Designing a minibinder against an Acetobacter FecR domain protein

The target is a FecR domain-containing protein from Acetobacter. Its binding site lies near the N-terminus, on a set of strands and a connecting loop.

Target sequence: MPEKMHDHFVMRHRGRQAPQQYVWNGNRVTVDARSGAYFSSSKTKNIMQVADGRIGMEIQRNQTWISAGALKLAGKNANFDIKLQGQTVILSLYAGTMNWLREAQHHAITSPQVFHFSKRKSDSSELIKSHPLTGDASLVQQAWRNGQIILNNSTLQAAVEEFNQYSDTQCLISSNSLNQRKISGSFDLLKIKDFAQAVSFLLGCKTKYEKGKIVFYV

Starting 66-residue minibinder: MTRQEFLTRLIRDYLRRYRHYPGGTFVFETEERDGELIVYPSLVRRDADGREEVFRFDPLRARIEQ

Folding the sequences together gives this model.
């Protein structure tokens, strides 16, 4: 008999709030702010389809098939994030091995690495680039799962974009000279005002507060 | 209760109930407001005409520990 999928559910985190974690069939799943995925399972098979945003997953011994746009993966002992960003699917593989499925071909991919795939609506995705995760990069990149943003010589532009994901109060940069300024530190991702104070202190810039916005300027 | 404990139990309990009512997909939309995690559960299925039916249940709330 063909195997039927018995469990079907969607998890959709619709707020600009802390990432949410839960356990599903022994797998730890983290759903980022404004992110969502479809999940289904049977006795022998787990499926996750990333619909939007960023999903983290720690697969424990259970074969799981994953899709995001045109990207198709399989794994059974792996720790990874998948993020849909514009026309790109970003896979961060922190531990274990996964198979990248291209039509009839399986390509083993190894950790720790980051892979950038095209999101194209074809039968297979296209690998754009990849790079290893060295030093503490894996820990920095996973910090969001635990409610932290770790900046390691990050541009202010990138940092603002990350914090804005978790706050109705938005940071803006009005002086272009600040965009590429570098900042390091560890922050609670929900505490955008603490971040703004740190930026003023560390970069010596000014802030002003306007109707739900924090503006950095010189 | 942590977010993980609450959501893990909620998903497990709803999936177990789903097996008693075959057909459809549970959808859990979540947000936080005023220190509470709020979950809006629904069951989405297709009727005989292929149209989408949505059955919404009462929201579930939990005070979240930090």

The binder's first strand pairs with the target backbone at V10, R12 and R14, while its first helix lies against target F9, M11 and Y22. All structures and effects on binding come from a computer model, not from experiment. Each mutant is made from, and compared with, the template, meaning the best design so far. Residues belong to the binder unless identified as the target's.

What happens when the starting design takes T25→F, F28→E and Y40→Q? The modelled interface deteriorates sharply, and no reliable pose emerges. In the template, T25 rests against target H8, F9 and Y38, F28 against target F9 and M11, and Y40 against target R14. Placing a charge beside the nonpolar neighbours of position 28 is a likely cost, though the three effects cannot be separated.

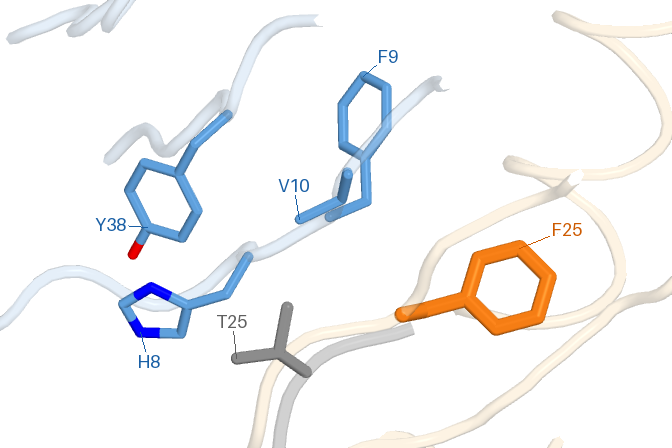
T25→F beside target H8, F9, V10 and Y38, with the old side chain gray, the new one orange and target residues blue. Throughout, dashed lines are the polar contacts of just the one model drawn; the discussion ignores those that don't recur across predictions.

How does a mutant with Q4→N, V27→Q, F28→Y and E32→Q fare? Its modelled interface deteriorates greatly, leaving its placement uncertain. A shorter N4 may not reach target R28, to which Q4 hydrogen-bonds, and Q32 removes a charge near target Q17. Q27 and Y28 bring polar groups toward target V10, F9 and M11, where they may shed water without finding new partners.

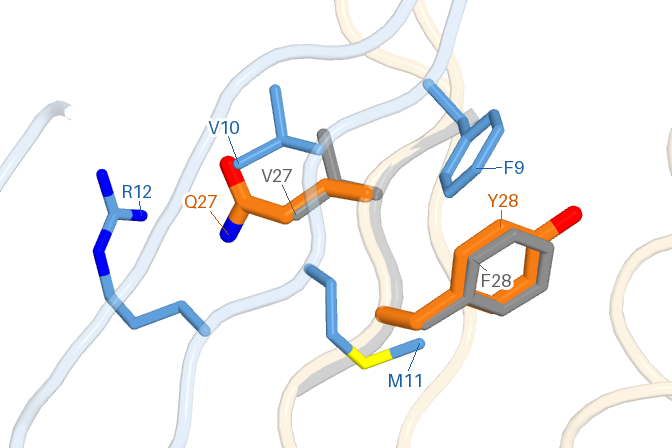
F28→Y and V27→Q with target F9, V10, M11 and R12.

What follows from R3→M, T30→S and E31→P? A large deterioration of the modelled interface follows, with no dependable pose. R3 only grazes the target, but T30 pairs with the backbone of target R12 and R14, and E31 forms a salt bridge to target R14. Proline removes that charge and suits strands poorly, while serine favors them less than threonine, so the pairing may be disturbed.

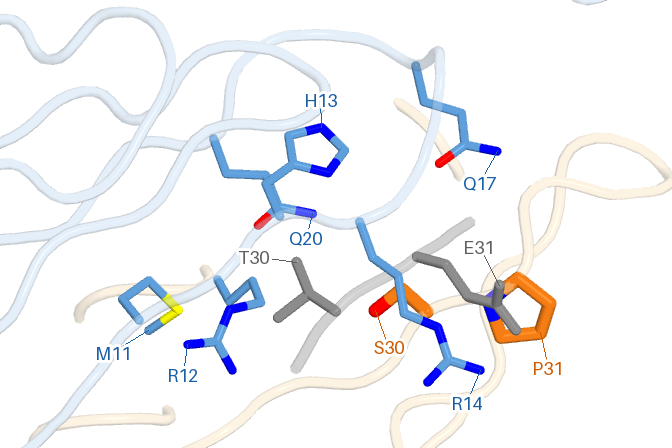
T30→S and E31→P near target R12, H13, R14 and Q20.

What do T25→Y, E32→D and P41→I do together? The modelled interface improves, and this mutant becomes the template. Y25 lies against target H8 and V10, where threonine met target H8, F9 and Y38. D32 keeps the backbone hydrogen bond to target Q17, and T30 trades a hydrogen bond with target Q20 for one with target H13. I41 makes no lasting target contact, but replacing proline may steady the second strand.

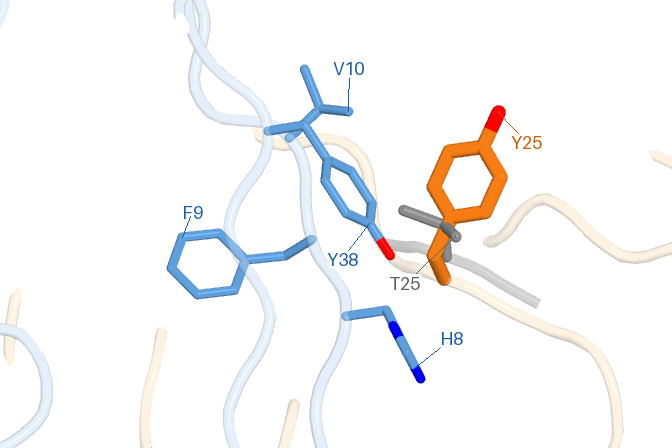
T25→Y with target H8, F9, V10 and Y38.

How does this template respond to R19→T, F28→N and T30→V? The modelled interface deteriorates severely, and the binder cannot be placed with confidence. T19 lacks the charge for the salt bridge to target D7, N28 lacks the ring that covers target F9 and M11, and V30 has no hydroxyl to offer target H13. Any of these losses could contribute.

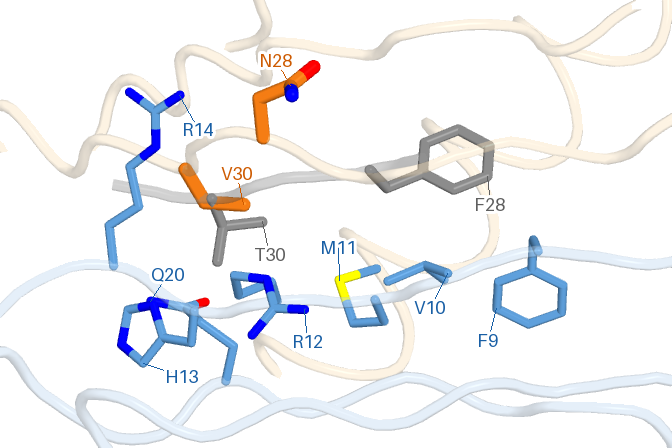
T30→V and F28→N along target F9 through R14.

What is the effect of I11→M, R19→W, E31→Q and D32→E? Together they make the modelled interface deteriorate steeply. M11 retains isoleucine's contacts with target F9, M11 and Y22, and E32 bonds to target Q20 instead of Q17. W19 loses the salt bridge to target D7, and Q31 the one to target R14, making lost charge pairing a plausible cause.

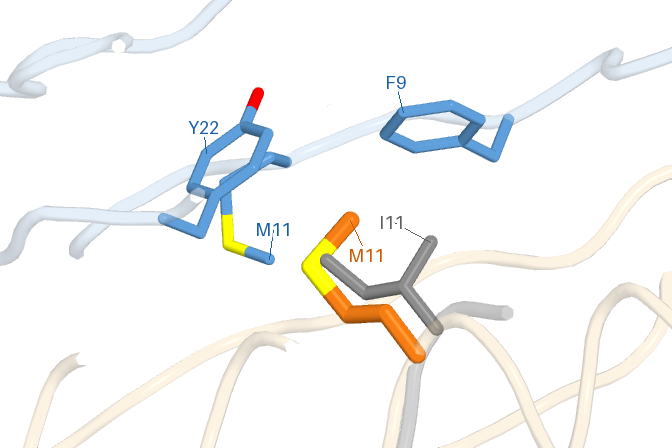
I11→M with target F9, M11 and Y22.

Where do Q4→E, R9→Q, I11→V and F26→L lead? The modelled interface improves, so all four mutations enter the template. E4 turns a hydrogen bond with target R28 into a salt bridge, while giving up contact with target Y22. The smaller V11 keeps target F9 but leaves target M11 and Y22. L26 preserves the backbone bonds to target H8 and V10, and position 9 stays off the interface. The new charge pair may outweigh the reduced packing.

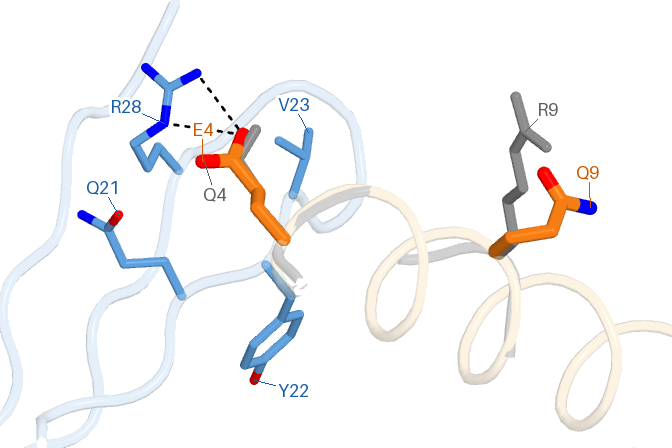
Q4→E and R9→Q, shown with target Q21, Y22, V23 and R28.

What comes of Q9→E, L26→G and F55→H? Here the modelled interface deteriorates. Positions 9 and 55 have no stable target contact before or after, and G26 still pairs with target H8 and V10. Y14 and R19 gain contacts with target H8 and H6 respectively, but T30 loses its hydrogen bonds to target H13. Glycine's flexibility may loosen the strand.

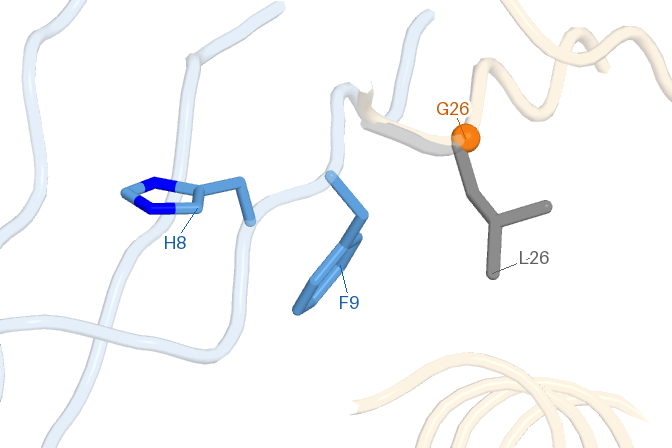
L26→G beside target H8 and F9.

How do L7→Y, R19→K, E29→Y and E31→R affect the design? Its modelled interface deteriorates drastically, and no trustworthy pose remains. In the template, E29 and E31 both form salt bridges with target R14, so neutralizing one and reversing the other probably replaces attraction with repulsion. K19 keeps the charge suited to target D7, while Y7 adds bulk where leucine only brushes the target.

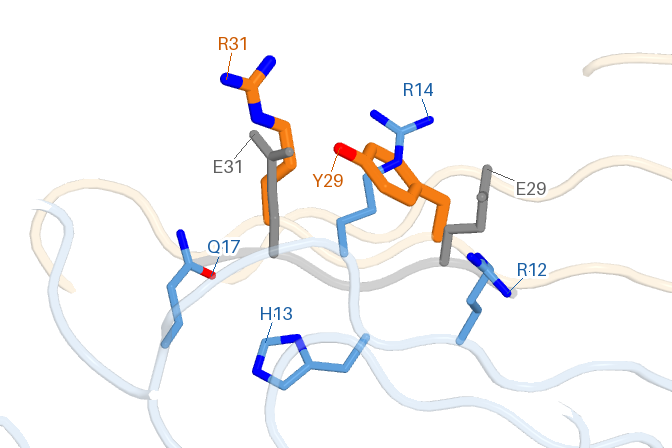
E29→Y and E31→R with target R12, H13, R14 and Q17.

What if the template takes V11→T, L26→M, F28→S and Y40→N? The modelled interface deteriorates greatly, with the binder's position unresolved. V11 and F28 both touch target F9, F28 also meets target M11, and Y40 lies against target R14. Small polar replacements probably cover these surfaces poorly. Position 26 pairs through its backbone, which methionine could also supply.

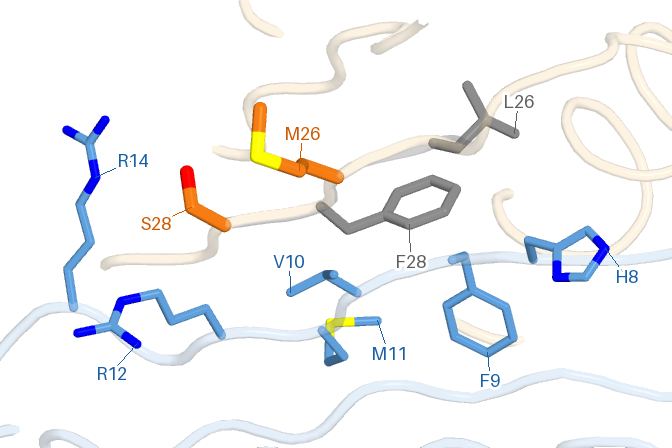
F28→S and L26→M along target H8 through R12.

What results from R3→E, E4→D, V11→S and D32→Y? The result is a large deterioration of the modelled interface. E3 stays peripheral, D4 retains the salt bridge to target R28, and Y32 adds contacts with target H13 and Q20. However, S11 loses valine's packing against target F9, and E31 loses its salt bridge to target R14. These losses seem to outweigh the additions.

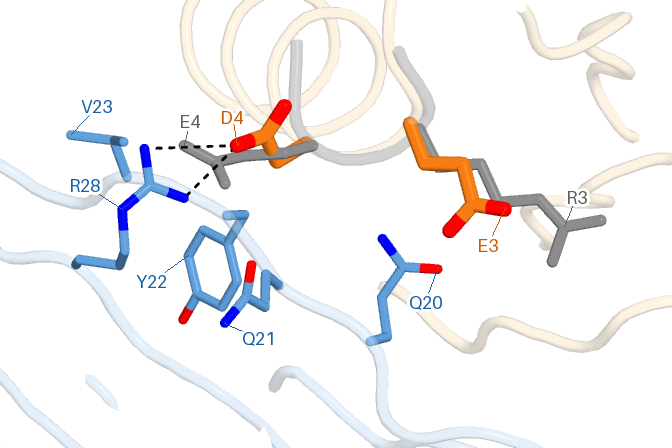
E4→D and R3→E near target Q20, Q21 and R28.

How does the combination of L15→Y, Y40→R and Q66→N turn out? The modelled interface deteriorates sharply. Y15 keeps leucine's neighbours and adds hydrogen bonds to target D7, but the R19 salt bridge to that residue disappears. R40 puts a positive charge beside target R14, where tyrosine had packed, and the E31 salt bridge goes too. Disrupted charge pairing is a likelier cause than the loss of Q66's faint contact with target A18.

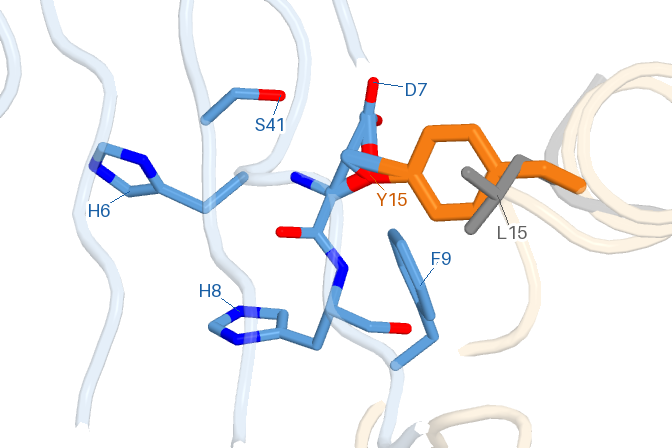
L15→Y with target H6, D7, H8 and F9.

What changes with I38→V, L60→V and A62→R? The modelled interface improves, making this mutant the template. None of these positions touches the target consistently, before or after. Elsewhere, R3 gains a hydrogen bond to target Q20, and packing against target R14 shifts from E29 to E31. The effect may be indirect, as the mutated residues' own contacts do not explain it.

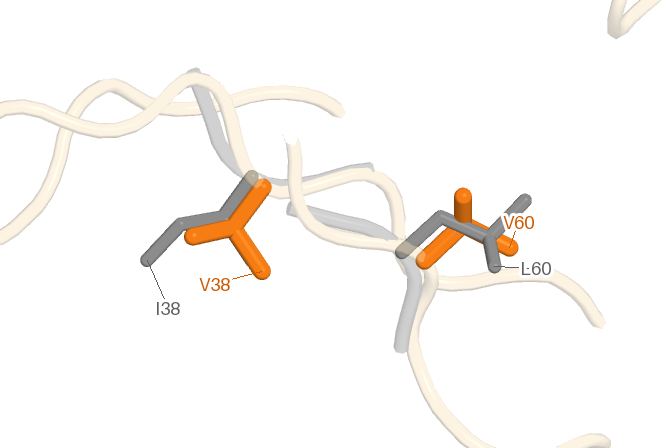
I38→V and L60→V, with no target residue near enough to draw.

What do E4→Q, L15→F and G24→E bring about? They cause the modelled interface to deteriorate heavily. Q4 touches more of the target but exchanges the salt bridge with target R28 for a hydrogen bond. F15 adds contact with target H8, which position 24 still only skims. Meanwhile L7 leaves target M11 and Y22, and R19 loses its bridge to target D7. That bridge also vanishes in the Y15 mutant, suggesting that a ring here interferes with it.

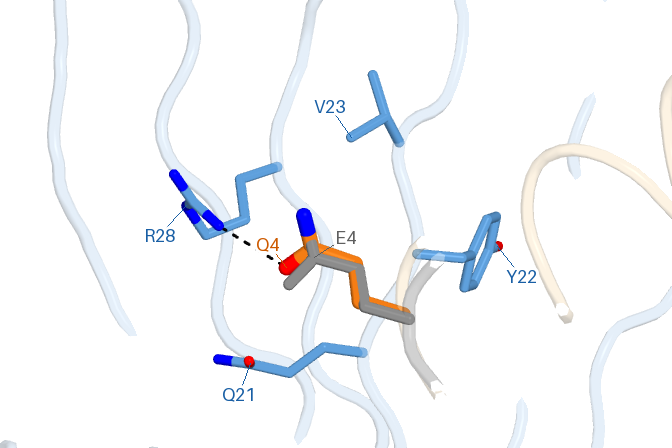
E4→Q with target Q21, Y22, V23 and R28.

How does a mutant carrying L7→H, L15→V, R19→I and D32→N compare? Its modelled interface deteriorates severely, and no convincing pose is found. Histidine brings polarity where L7 meets target M11 and Y22, valine shortens the reach toward target D7 and F9, and isoleucine cannot form a salt bridge with target D7. N32 could in principle keep the backbone bond to target Q17, so the other mutations seem likelier causes.

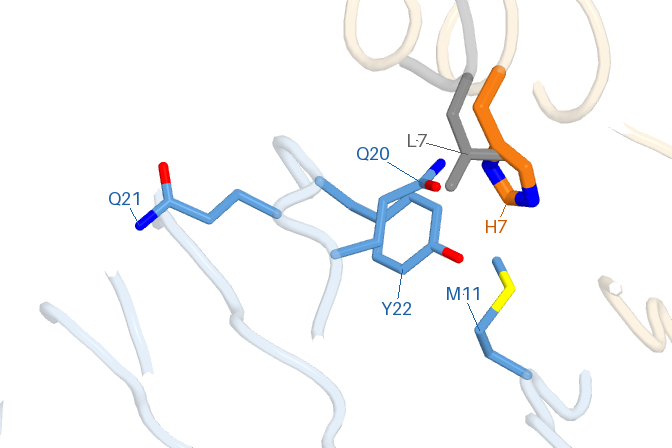
L7→H with target M11, Q20, Q21 and Y22.

The best design overall carries Q4→E, R9→Q, I11→V, T25→Y, F26→L, E32→D, I38→V, P41→I, L60→V and A62→R. Its modelled interface improves greatly on the starting one and is predicted with confidence.

Final sequence: MTREEFLTQLVRDYLRRYRHYPGGYLVFETEDRDGELVVYISLVRRDADGREEVFRFDPVRRRIEQ

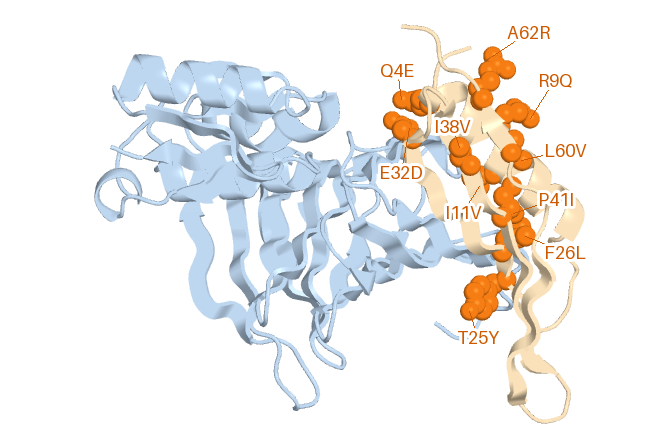
The final complex, with the target pale blue, the binder pale orange and side chains that differ from the start as orange spheres.

Because the mutations come in groups, the needs of each position are inferences. The predictions favor a binder strand whose backbone pairs with the target through positions 26, 28 and 30 and meets target Q17 at position 32, where aspartate fits. They favor nonpolar cover for target F9, V10, M11 and Y22, from phenylalanine at 28, tyrosine at 25 and aliphatic side chains at 7, 11, 15 and 27. Threonines at 8 and 30 supply hydrogen bonds to target V23 and H13.

Around this core, the predictions favor complementary charges: glutamate at 4 for target R28, arginine at 19 for target D7, and glutamates at 29 and 31 for target R14, with Y40 alongside. They disfavor polar replacements at 11 or 28, aromatic rings at 15, glycine or proline in the pairing strand, and positive charge near target R14. Extra contacts are not predicted to help when they come at the cost of these salt bridges.